A binder at this site must cover a helix that is acidic at one end, partly hydrophobic in the middle and rich in basic side chains at the other, along with nearby loops and a strand. The target is a bacteriophage T5 Orf172 DNA-binding domain-containing protein, and the binder is an antibody Fv. Every structure here, and every gain, loss or tie, is a computed estimate rather than a measurement.

Target sequence: MESGIYIVTLNNEASTSVNAHDPRIADRCIRVNRANCKIGKAKDLEARKKNYFTTFGEANVNFRILARLANIEVAETAIKAKLIHFRIRGTTGRPNEWLENIQAEEVIGVVLQTLKDLERMGRITIQSWGINTTNF

Starting design: VH: EVQLQESGPGLAKPSQTLSLTCSVTGSSVTLLHWNWIRKFPGNKLEYMGYIFNTLVKEYNPSLKSQISITRDTSKNHYYLQLNSVTTEDTATYYCARADFFYDYFDVWGTGTTVTVSS VL: DIVLTQSPASLPVSLGQRATISCRASKSVQSQGKNYMHWYQQKPGQPPKPLIYLASNLFSGVPARFSGSGSGTDFTLNIHPVEEEDAATYYCQHSLQIPRTFGGGTKLEIK

The predicted pose of the binder on its target:
Amino acid sequence: MESGIYIVTLNNEASTSVNAHDPRIADRCIRVNRANCKIGKAKDLEARKKNYFTTFGEANVNFRILARLANIEVAETAIKAKLIHFRIRGTTGRPNEWLENIQAEEVIGVVLQTLKDLERMGRITIQSWGINTTNF
Amino acid sequence: EVQLQESGPGLAKPSQTLSLTCSVTGSSVTLLHWNWIRKFPGNKLEYMGYIFNTLVKEYNPSLKSQISITRDTSKNHYYLQLNSVTTEDTATYYCARADFFYDYFDVWGTGTTVTVSS
Amino acid sequence: DIVLTQSPASLPVSLGQRATISCRASKSVQSQGKNYMHWYQQKPGQPPKPLIYLASNLFSGVPARFSGSGSGTDFTLNIHPVEEEDAATYYCQHSLQIPRTFGGGTKLEIK
């Protein structure tokens, strides 16, 4: 069981409810598609990935681990603060964890830089990096 | 092989905006720190700042009010803009790529000299 | 800002001898067991060339006669034996925080 920070992107062009698997609430939830992405944390990255497959269908989900670390709460809190202006706001006006009006590459950059800064300050320890860090 | 090449005006007048281009080949200008560094007469080096992407960039606080670093991923270029230059901005300007993890400069451009004089 | 003080400013040395260049930081550049200090060589008309990263690791292609040591605030670059091609200016640089800063340089001259 590995914990970490991930990004989810979608392949569907037509918008899908973030709770598409629950017909009781699906129509009241925000809708997302390939123009959107989400940053998340999980204590069990594999189990979390399967939850996205259930909601959106496996063919529509790109689940990418950005880093593995134990202090995921500290990491997510710092990342969320930097991305707050891009969070989708539904009919309630409250920010959702899904993002809009920003490309996934830009989001990945914010996440990677935030994690690097936290580690250099000694606030987290990165166990391993997920994406493109081997280019260096 | 990664190569960086600066281009710029050579001469500028005080109060003008200095604009420099770094052309990058052999690597994409994404997911790494892309820096500007300058060397003054007298051989002192000054770090100016980096761009990672449009949301992630940091500048030397001494230049914060004057500096802007941007990129164009379709051209594989990144840019330096320095506003309101003075004769103290006469230097050789280098673009440089930094290691993501430890921020040492592993690839440098050849440098372009800019003289600011009336 | 972390100030890096290099000494000496000018270092004349004979072929085959040892050159020792010091870099002192005004504040520790160590974090999580790593020393964020790096060394560069610059010859006239050329950009700086990386030599050493994280205090003591040689860059690929750098001859074994170059070595780096130190921790915290005190760092040393050694060249032994000095060869003709080593005539250059050497800079230390820290990357612990923004702004990155450089030492003032040490000009190595062959006697």
């Amino acid at each position: 069981m590995e914990s970490g920070i991930y990004i989810v992107t979608l392949n569907n062009e037509a918008s899908t409810s973030v709770n598409a698997h629950d017909p009781r609430i699906a129509d009241r939830c925000i809708r997302v598609n390939r123009a959107n992405c989400k940053i998340g944390k999980a204590k069990d990255l594999e189990a979390r990935k399967k939850n996205y497959f259930t909601t959106f269908g496996e063919a529509n989900v790109n689940f990418r681990i950005l880093a593995r670390l134990a202090n995921i709460e500290v990491a997510e809190t710092a990342i969320k603060a930097k991305l707050i202006h891009f969070r989708i706001r539904g009919t309630t006006g409250r920010p959702n964890e899904w993002l809009e009006n920003i490309q996934a590459e830009e989001v990945i950059g914010v996440v990677l830089q935030t994690l690097k800064d936290l580690e250099r300050m000694g606030r987290i320890t990165i166990q391993s990096w997920g994406i493109n860090t081997t280019n260096f | 092989e990664v190569q960086l090449q600066e281009s710029g005006p050579g001469l500028a007048k005080p109060s003008q905006t200095l604009s420099l281009t770094c052309s990058v080949t052999g690597s994409s200008v994404t997911l790494l720190h892309w820096n500007w560094i300058r060397k003054f007469p007298g051989n002192k080096l000054e770090y100016m700042g980096y761009i990672f992407n449009t949301l992630v960039k940091e500048y030397n606080p001494s230049l914060k009010s004057q500096i802007s670093i941007t990129r164009d991923t379709s051209k594989n270029h990144y840019y330096l803009q320095l506003n309101s230059v003075t004769t103290e901005d006469t230097a050789t300007y280098y673009c440089a790529r930094a290691d993501f993890f430890y921020d040492y400069f592993d690839v440098w451009g050849t440098g372009t000299t800019v003289t600011v004089s009336s | 800002d972390i100030v890096l003080t290099q000494s000496p400013a000018s270092l004349p040395v004979s072929l085959g001898q040892r050159a020792t260049i010091s870099c002192r930081a005004s504040k520790s550049v160590q974090s999580q067991g790593k020393n964020y200090m790096h060394w560069y060589q610059q010859k006239p008309g050329q950009p700086p060339k990386p030599l050493i990263y994280l205090a003591s690791n040689l860059f690929s292609g750098v001859p074994a006669r170059f070595s780096g040591s130190g921790s915290g605030t005190d760092f040393t670059l050694n060249i032994h034996p000095v060869e003709e091609e080593d005539a250059a200016t050497y800079y230390c640089q820290h990357s612990l925080q923004i702004p990155r800063t450089f030492g003032g340089g040490t000009k190595l001259e062959i006697k």

Numbering is sequential along each chain. Binder residues are marked heavy or light, and all others belong to the target. Each round tests a substitution against the incumbent, the best design so far.

## Round 1: light Ser31

What does light Ser31Leu do in CDR-L1?

Prediction: Affinity is much lower. Serine hydrogen-bonds to the Arg120 backbone, which a leucine side chain cannot do. That may be the cause, but the variant cannot be placed reliably on the target.

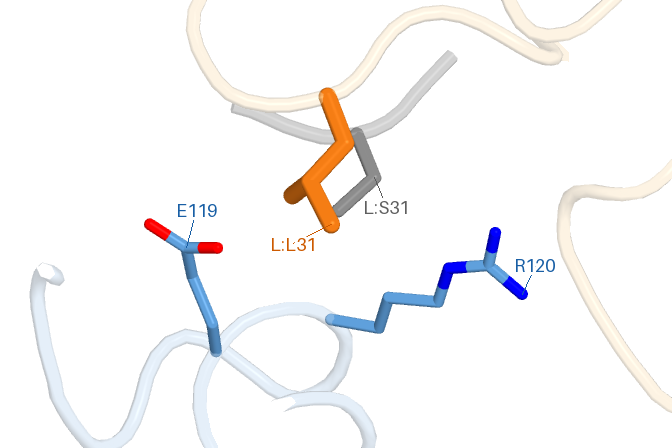
Light Ser31Leu beside target Glu119 and Arg120, with the old side chain gray, the new one orange and target residues blue. These views use one predicted model apiece and draw its polar contacts as dashes; the description keeps to bonds found in a majority of the models.

## Round 2: light Tyr36

How does light Tyr36Lys, also in CDR-L1, fare?

Prediction: A far weaker binder is expected. The tyrosine ring rests against Arg120, and lysine would plausibly replace that packing with charge repulsion. Again the pose is too uncertain to tell.

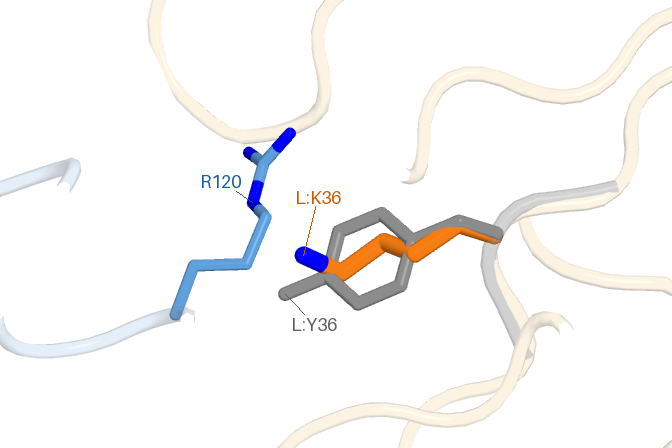
Light Tyr36Lys, laid onto the earlier design's pose, with target Arg120.

## Round 3: heavy Val56

What follows from heavy Val56Gln in CDR-H2?

Prediction: The substitution is computed to be highly unfavorable. Both side chains touch Val110 and Gln113, while heavy Thr54 loses a backbone hydrogen bond to Glu106. A long polar residue may suit this spot poorly, though the contacts hardly explain so large a drop.

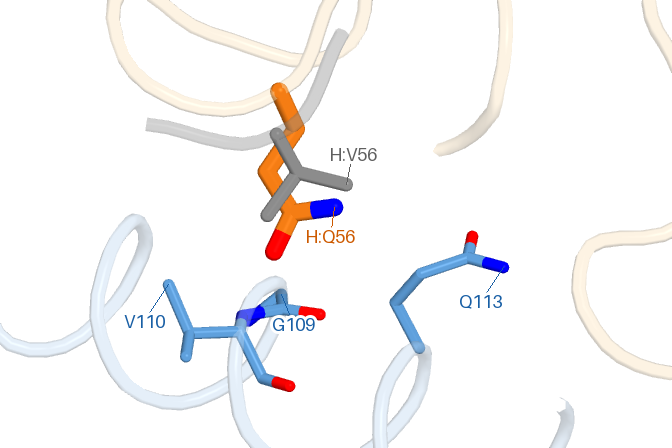
Heavy Val56Gln with target Gly109, Val110 and Gln113.

## Round 4: heavy Phe101

What is the effect of heavy Phe101Lys in CDR-H3?

Prediction: Affinity is higher, and this variant becomes the incumbent. The backbone hydrogen bond to Arg120 survives. Contact with Trp129 passes from the lost ring to heavy Phe100, which may settle better once its bulky neighbor is gone.

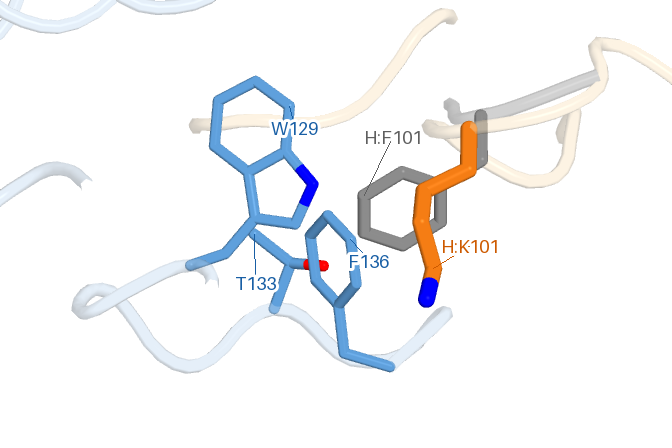
Heavy Phe101Lys with target Trp129, Thr133 and Phe136.

## Round 5: heavy Leu31

How does heavy Leu31Phe in CDR-H1 compare?

Prediction: Affinity is about the same, so the incumbent stays. Leucine lies against Glu105 and Ile108, whereas phenylalanine reaches Leu112, Ile131, Thr133 and Phe136. One patch seems to be traded for another of similar value.

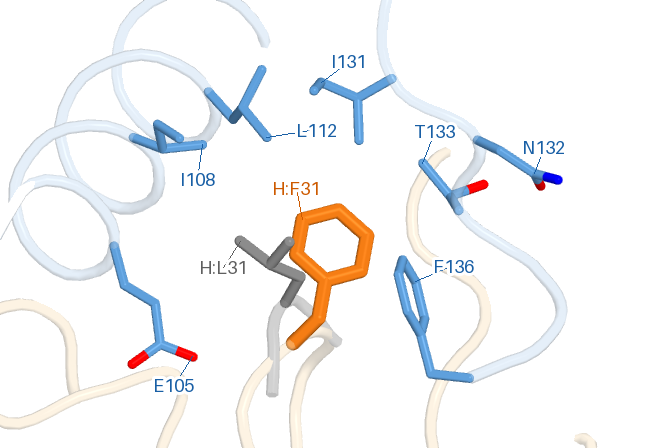
Heavy Leu31Phe with target residues including Glu105, Ile108, Leu112, Ile131 and Phe136.

## Round 6: heavy Asn53

What does heavy Asn53Tyr do in CDR-H2?

Prediction: It is expected to hurt badly. Asparagine hydrogen-bonds to the backbone of Glu105 and Glu106. Tyrosine only leans on them, along with Gly109 and Phe136, and the salt bridge from heavy framework Arg71 to Glu105 disappears. Added surface apparently cannot repay the lost polar bonds.

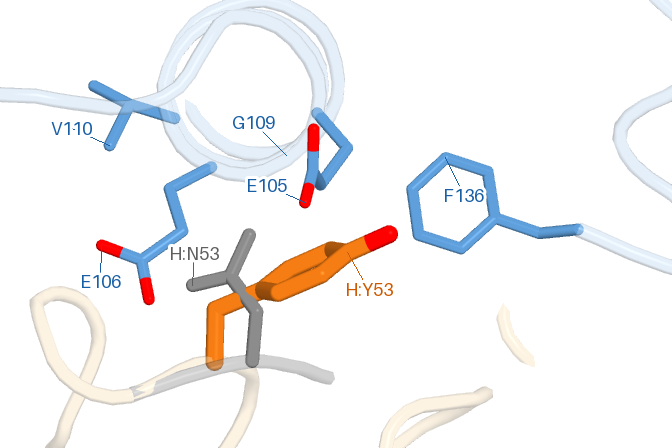
Heavy Asn53Tyr with target Glu105, Glu106, Gly109, Val110 and Phe136.

## Round 7: heavy Leu55

How does heavy Leu55Asn fare in the same loop?

Prediction: A weaker binder is expected. Asparagine adds a hydrogen bond to Glu106 but gives up leucine's packing against Phe86, Ile102 and Val110. Covering that hydrophobic cluster probably matters more.

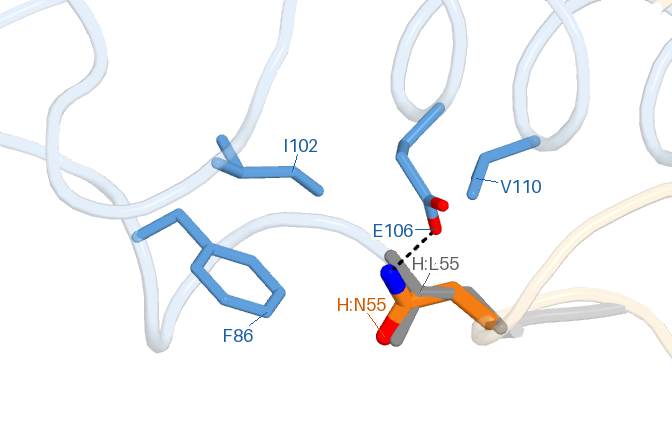
Heavy Leu55Asn with target Phe86, Ile102, Glu106 and Val110.

## Round 8: heavy Phe100

What follows from heavy Phe100Tyr in CDR-H3?

Prediction: Affinity is far lower. Phenylalanine sits among Leu112, Lys116, Trp129 and Phe136. Tyrosine gains hydrogen bonds to the backbone of Leu112 and Gln113 but loses both aromatic partners, suggesting that the hydroxyl pulls the ring out of place.

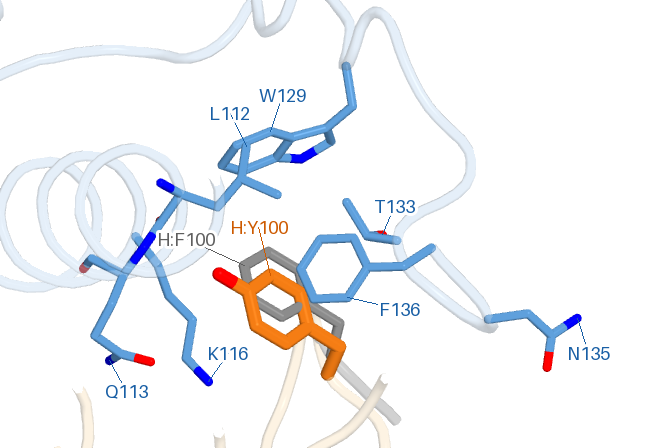
Heavy Phe100Tyr with target residues including Leu112, Gln113, Lys116, Trp129 and Phe136.

## Round 9: heavy Phe52

What is the effect of heavy Phe52Tyr in CDR-H2?

Prediction: The change is computed to be unfavorable. The ring stays over Gly109, where the absent side chain leaves room on the helix, but no longer meets Leu112. The hydroxyl finds no target hydrogen bond and likely disturbs the fit.

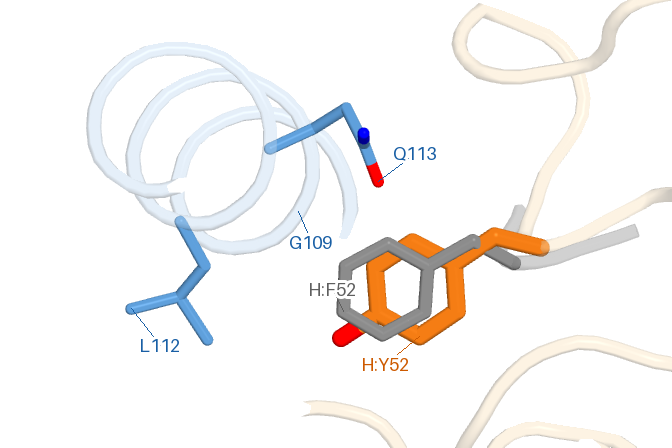
Heavy Phe52Tyr with target Gly109, Leu112 and Gln113.

## Round 10: light Arg100

How does light Arg100Asp in CDR-L3 compare?

Prediction: The effect is about neutral, and it is not kept. Arginine's positive charge lies near Lys116 and Arg120, while aspartate makes no lasting target contact. Light Leu96 loses its backbone hydrogen bond to Arg120, perhaps offsetting any relief from repulsion.

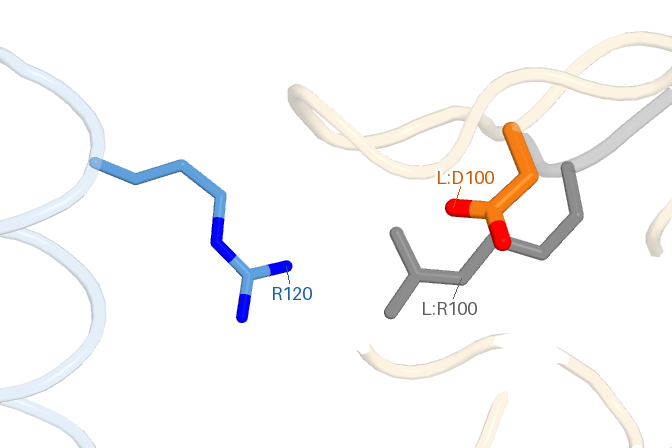
Light Arg100Asp with target Arg120.

## Round 11: heavy Asp106

What does heavy Asp106Ala do in CDR-H3?

Prediction: Affinity is essentially unchanged, and aspartate stays. Neither residue holds a persistent contact with the target in this design, which fits the tie.

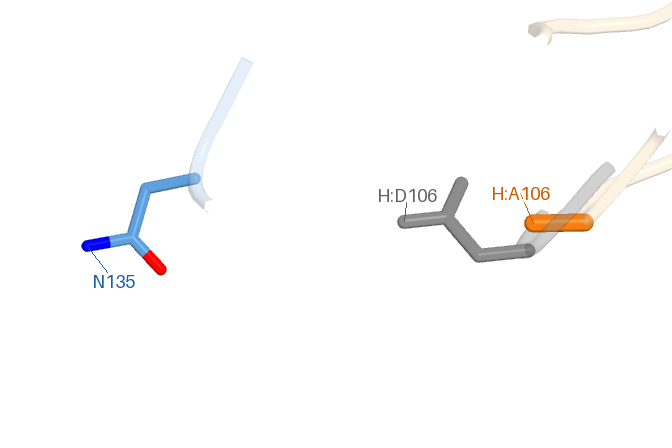
Heavy Asp106Ala with target Asn135.

## Round 12: heavy Ser27

How does heavy Ser27Ala in CDR-H1 fare?

Prediction: It is expected neither to help nor to hurt, so the incumbent stands. The position makes no regular target contact with or without its hydroxyl.

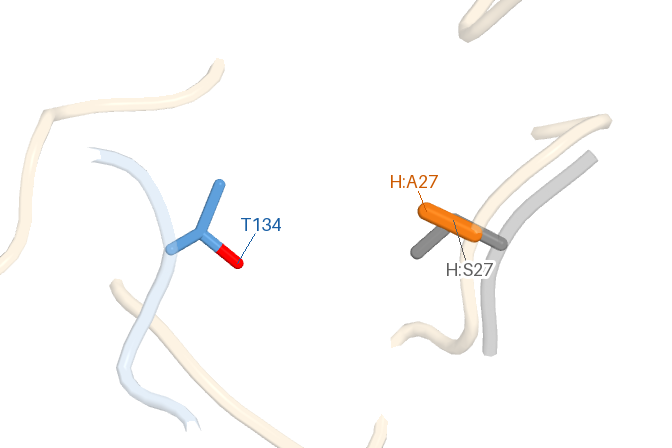
Heavy Ser27Ala with target Thr134.

## Round 13: heavy Asp99

What follows from heavy Asp99Asn in CDR-H3?

Prediction: A stronger binder is expected, and the new incumbent carries heavy Asp99Asn/Phe101Lys. Aspartate has no stable target partner, but asparagine hydrogen-bonds to the backbone of Asn135 and Phe136. Heavy Arg97, Phe100 and Asp106 also gain contacts with Asn135. A neutral amide, able to donate hydrogen bonds, probably helps secure the end of the target chain.

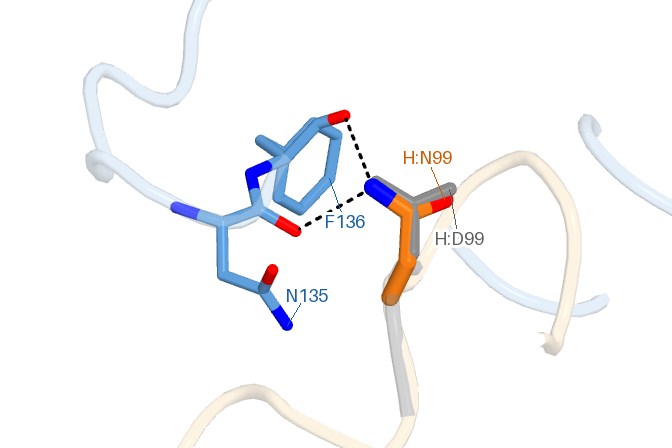
Heavy Asp99Asn with target Asn135 and Phe136.

## Round 14: heavy Ala98

What is the effect of heavy Ala98Val, one position earlier?

Prediction: This is computed to be strongly unfavorable. The alanine backbone hydrogen-bonds to Asn135. With valine that bond goes, as do the links from heavy Arg97 and Asn99 to Asn135. The branched side chain may distort the loop.

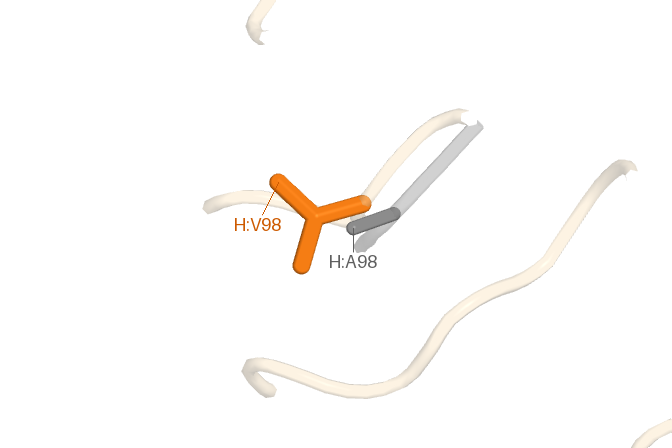
Heavy Ala98Val, with no target residue near enough to draw.

## Round 15: heavy Asn53

How does heavy Asn53Tyr fare in the current incumbent?

Prediction: Affinity is again much lower. The hydrogen bonds to the Glu105 and Glu106 backbone vanish, along with the heavy Arg71 salt bridge, and heavy Arg97 and Ala98 release Asn135. The repeat supports a need for a compact polar residue here.

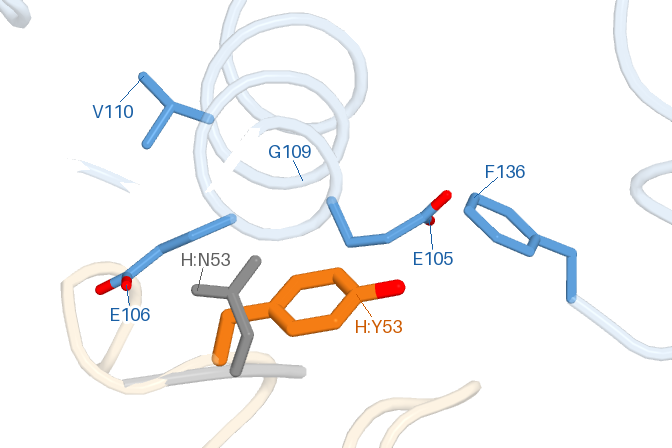
Heavy Asn53Tyr with target Glu105, Glu106, Gly109, Val110 and Phe136.

## Round 16: heavy His33

What does heavy His33Leu do in CDR-H1?

Prediction: It is expected to hurt. Histidine hydrogen-bonds to Gln113, whereas leucine only grazes Gln113 and Lys116, and heavy Phe52 slips off Leu112. The glutamine amide seems to need a polar partner.

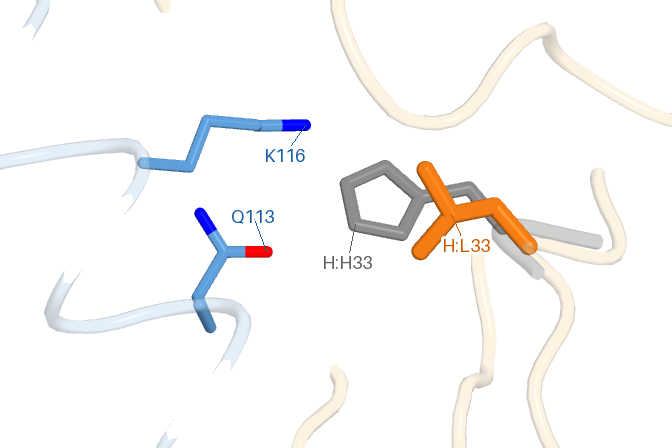
Heavy His33Leu with target Gln113 and Lys116.

## Round 17: light Tyr36

How does light Tyr36Trp in CDR-L1 compare?

Prediction: Affinity is lower. Tryptophan still lies against Arg120, but light Ser31 loses its hydrogen bond to that residue, and heavy Asn99 and Lys101 let go of Phe136. Contacts gained at Glu106 apparently fall short, so the larger ring may shift the whole fit.

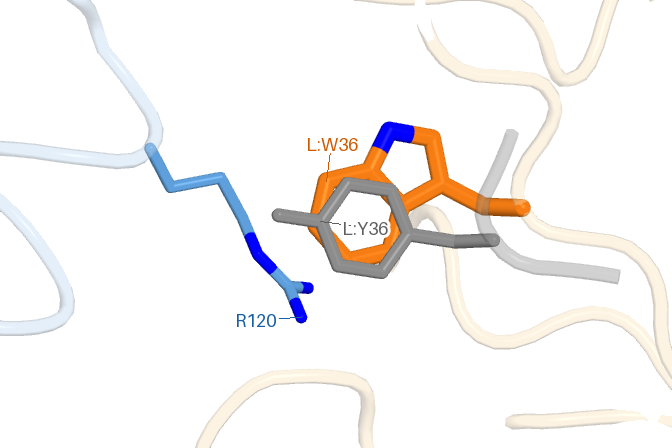
Light Tyr36Trp with target Arg120.

## The final design

The best design overall is heavy Asp99Asn/Phe101Lys. Its predicted affinity is far higher than that of the start, and its interface is modelled with confidence.

Final design: VH: EVQLQESGPGLAKPSQTLSLTCSVTGSSVTLLHWNWIRKFPGNKLEYMGYIFNTLVKEYNPSLKSQISITRDTSKNHYYLQLNSVTTEDTATYYCARANFKYDYFDVWGTGTTVTVSS VL: DIVLTQSPASLPVSLGQRATISCRASKSVQSQGKNYMHWYQQKPGQPPKPLIYLASNLFSGVPARFSGSGSGTDFTLNIHPVEEEDAATYYCQHSLQIPRTFGGGTKLEIK

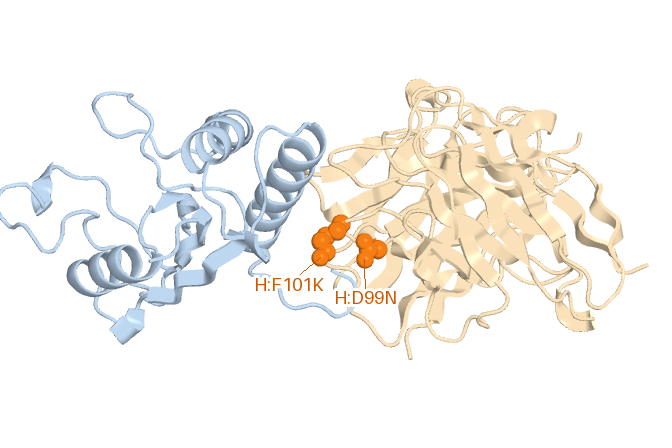
The whole final complex, target pale blue and binder pale orange, with side chains that differ from the start as orange spheres.

## What this target wants

At the acidic end of the helix, the predictions favor heavy Asn53 bonding to the backbone, with heavy Thr54 and Arg71 engaging the glutamates. Along the hydrophobic surface they favor nonpolar side chains: heavy Leu55 and Val56 around Val110, heavy Phe52 over Gly109, and heavy Phe100 among Leu112, Trp129 and Phe136. Gln113 is best met by a hydrogen-bonding residue such as heavy His33.

At the basic end, the preferred designs hold Arg120 with light Ser31 and Tyr36, and heavy Asp103 forms salt bridges to Lys116 and Arg120, though it is never varied. In CDR-H3, a small heavy Ala98 and a neutral heavy Asn99 suit the target's last residues, and lysine is favored over phenylalanine at heavy 101.

The predictions argue against adding hydroxyls to heavy Phe52 or Phe100, making heavy 55 or 56 polar, and enlarging heavy 53, heavy 98 or light 36. They also disfavor leucine in place of heavy His33 or light Ser31, and lysine at light 36.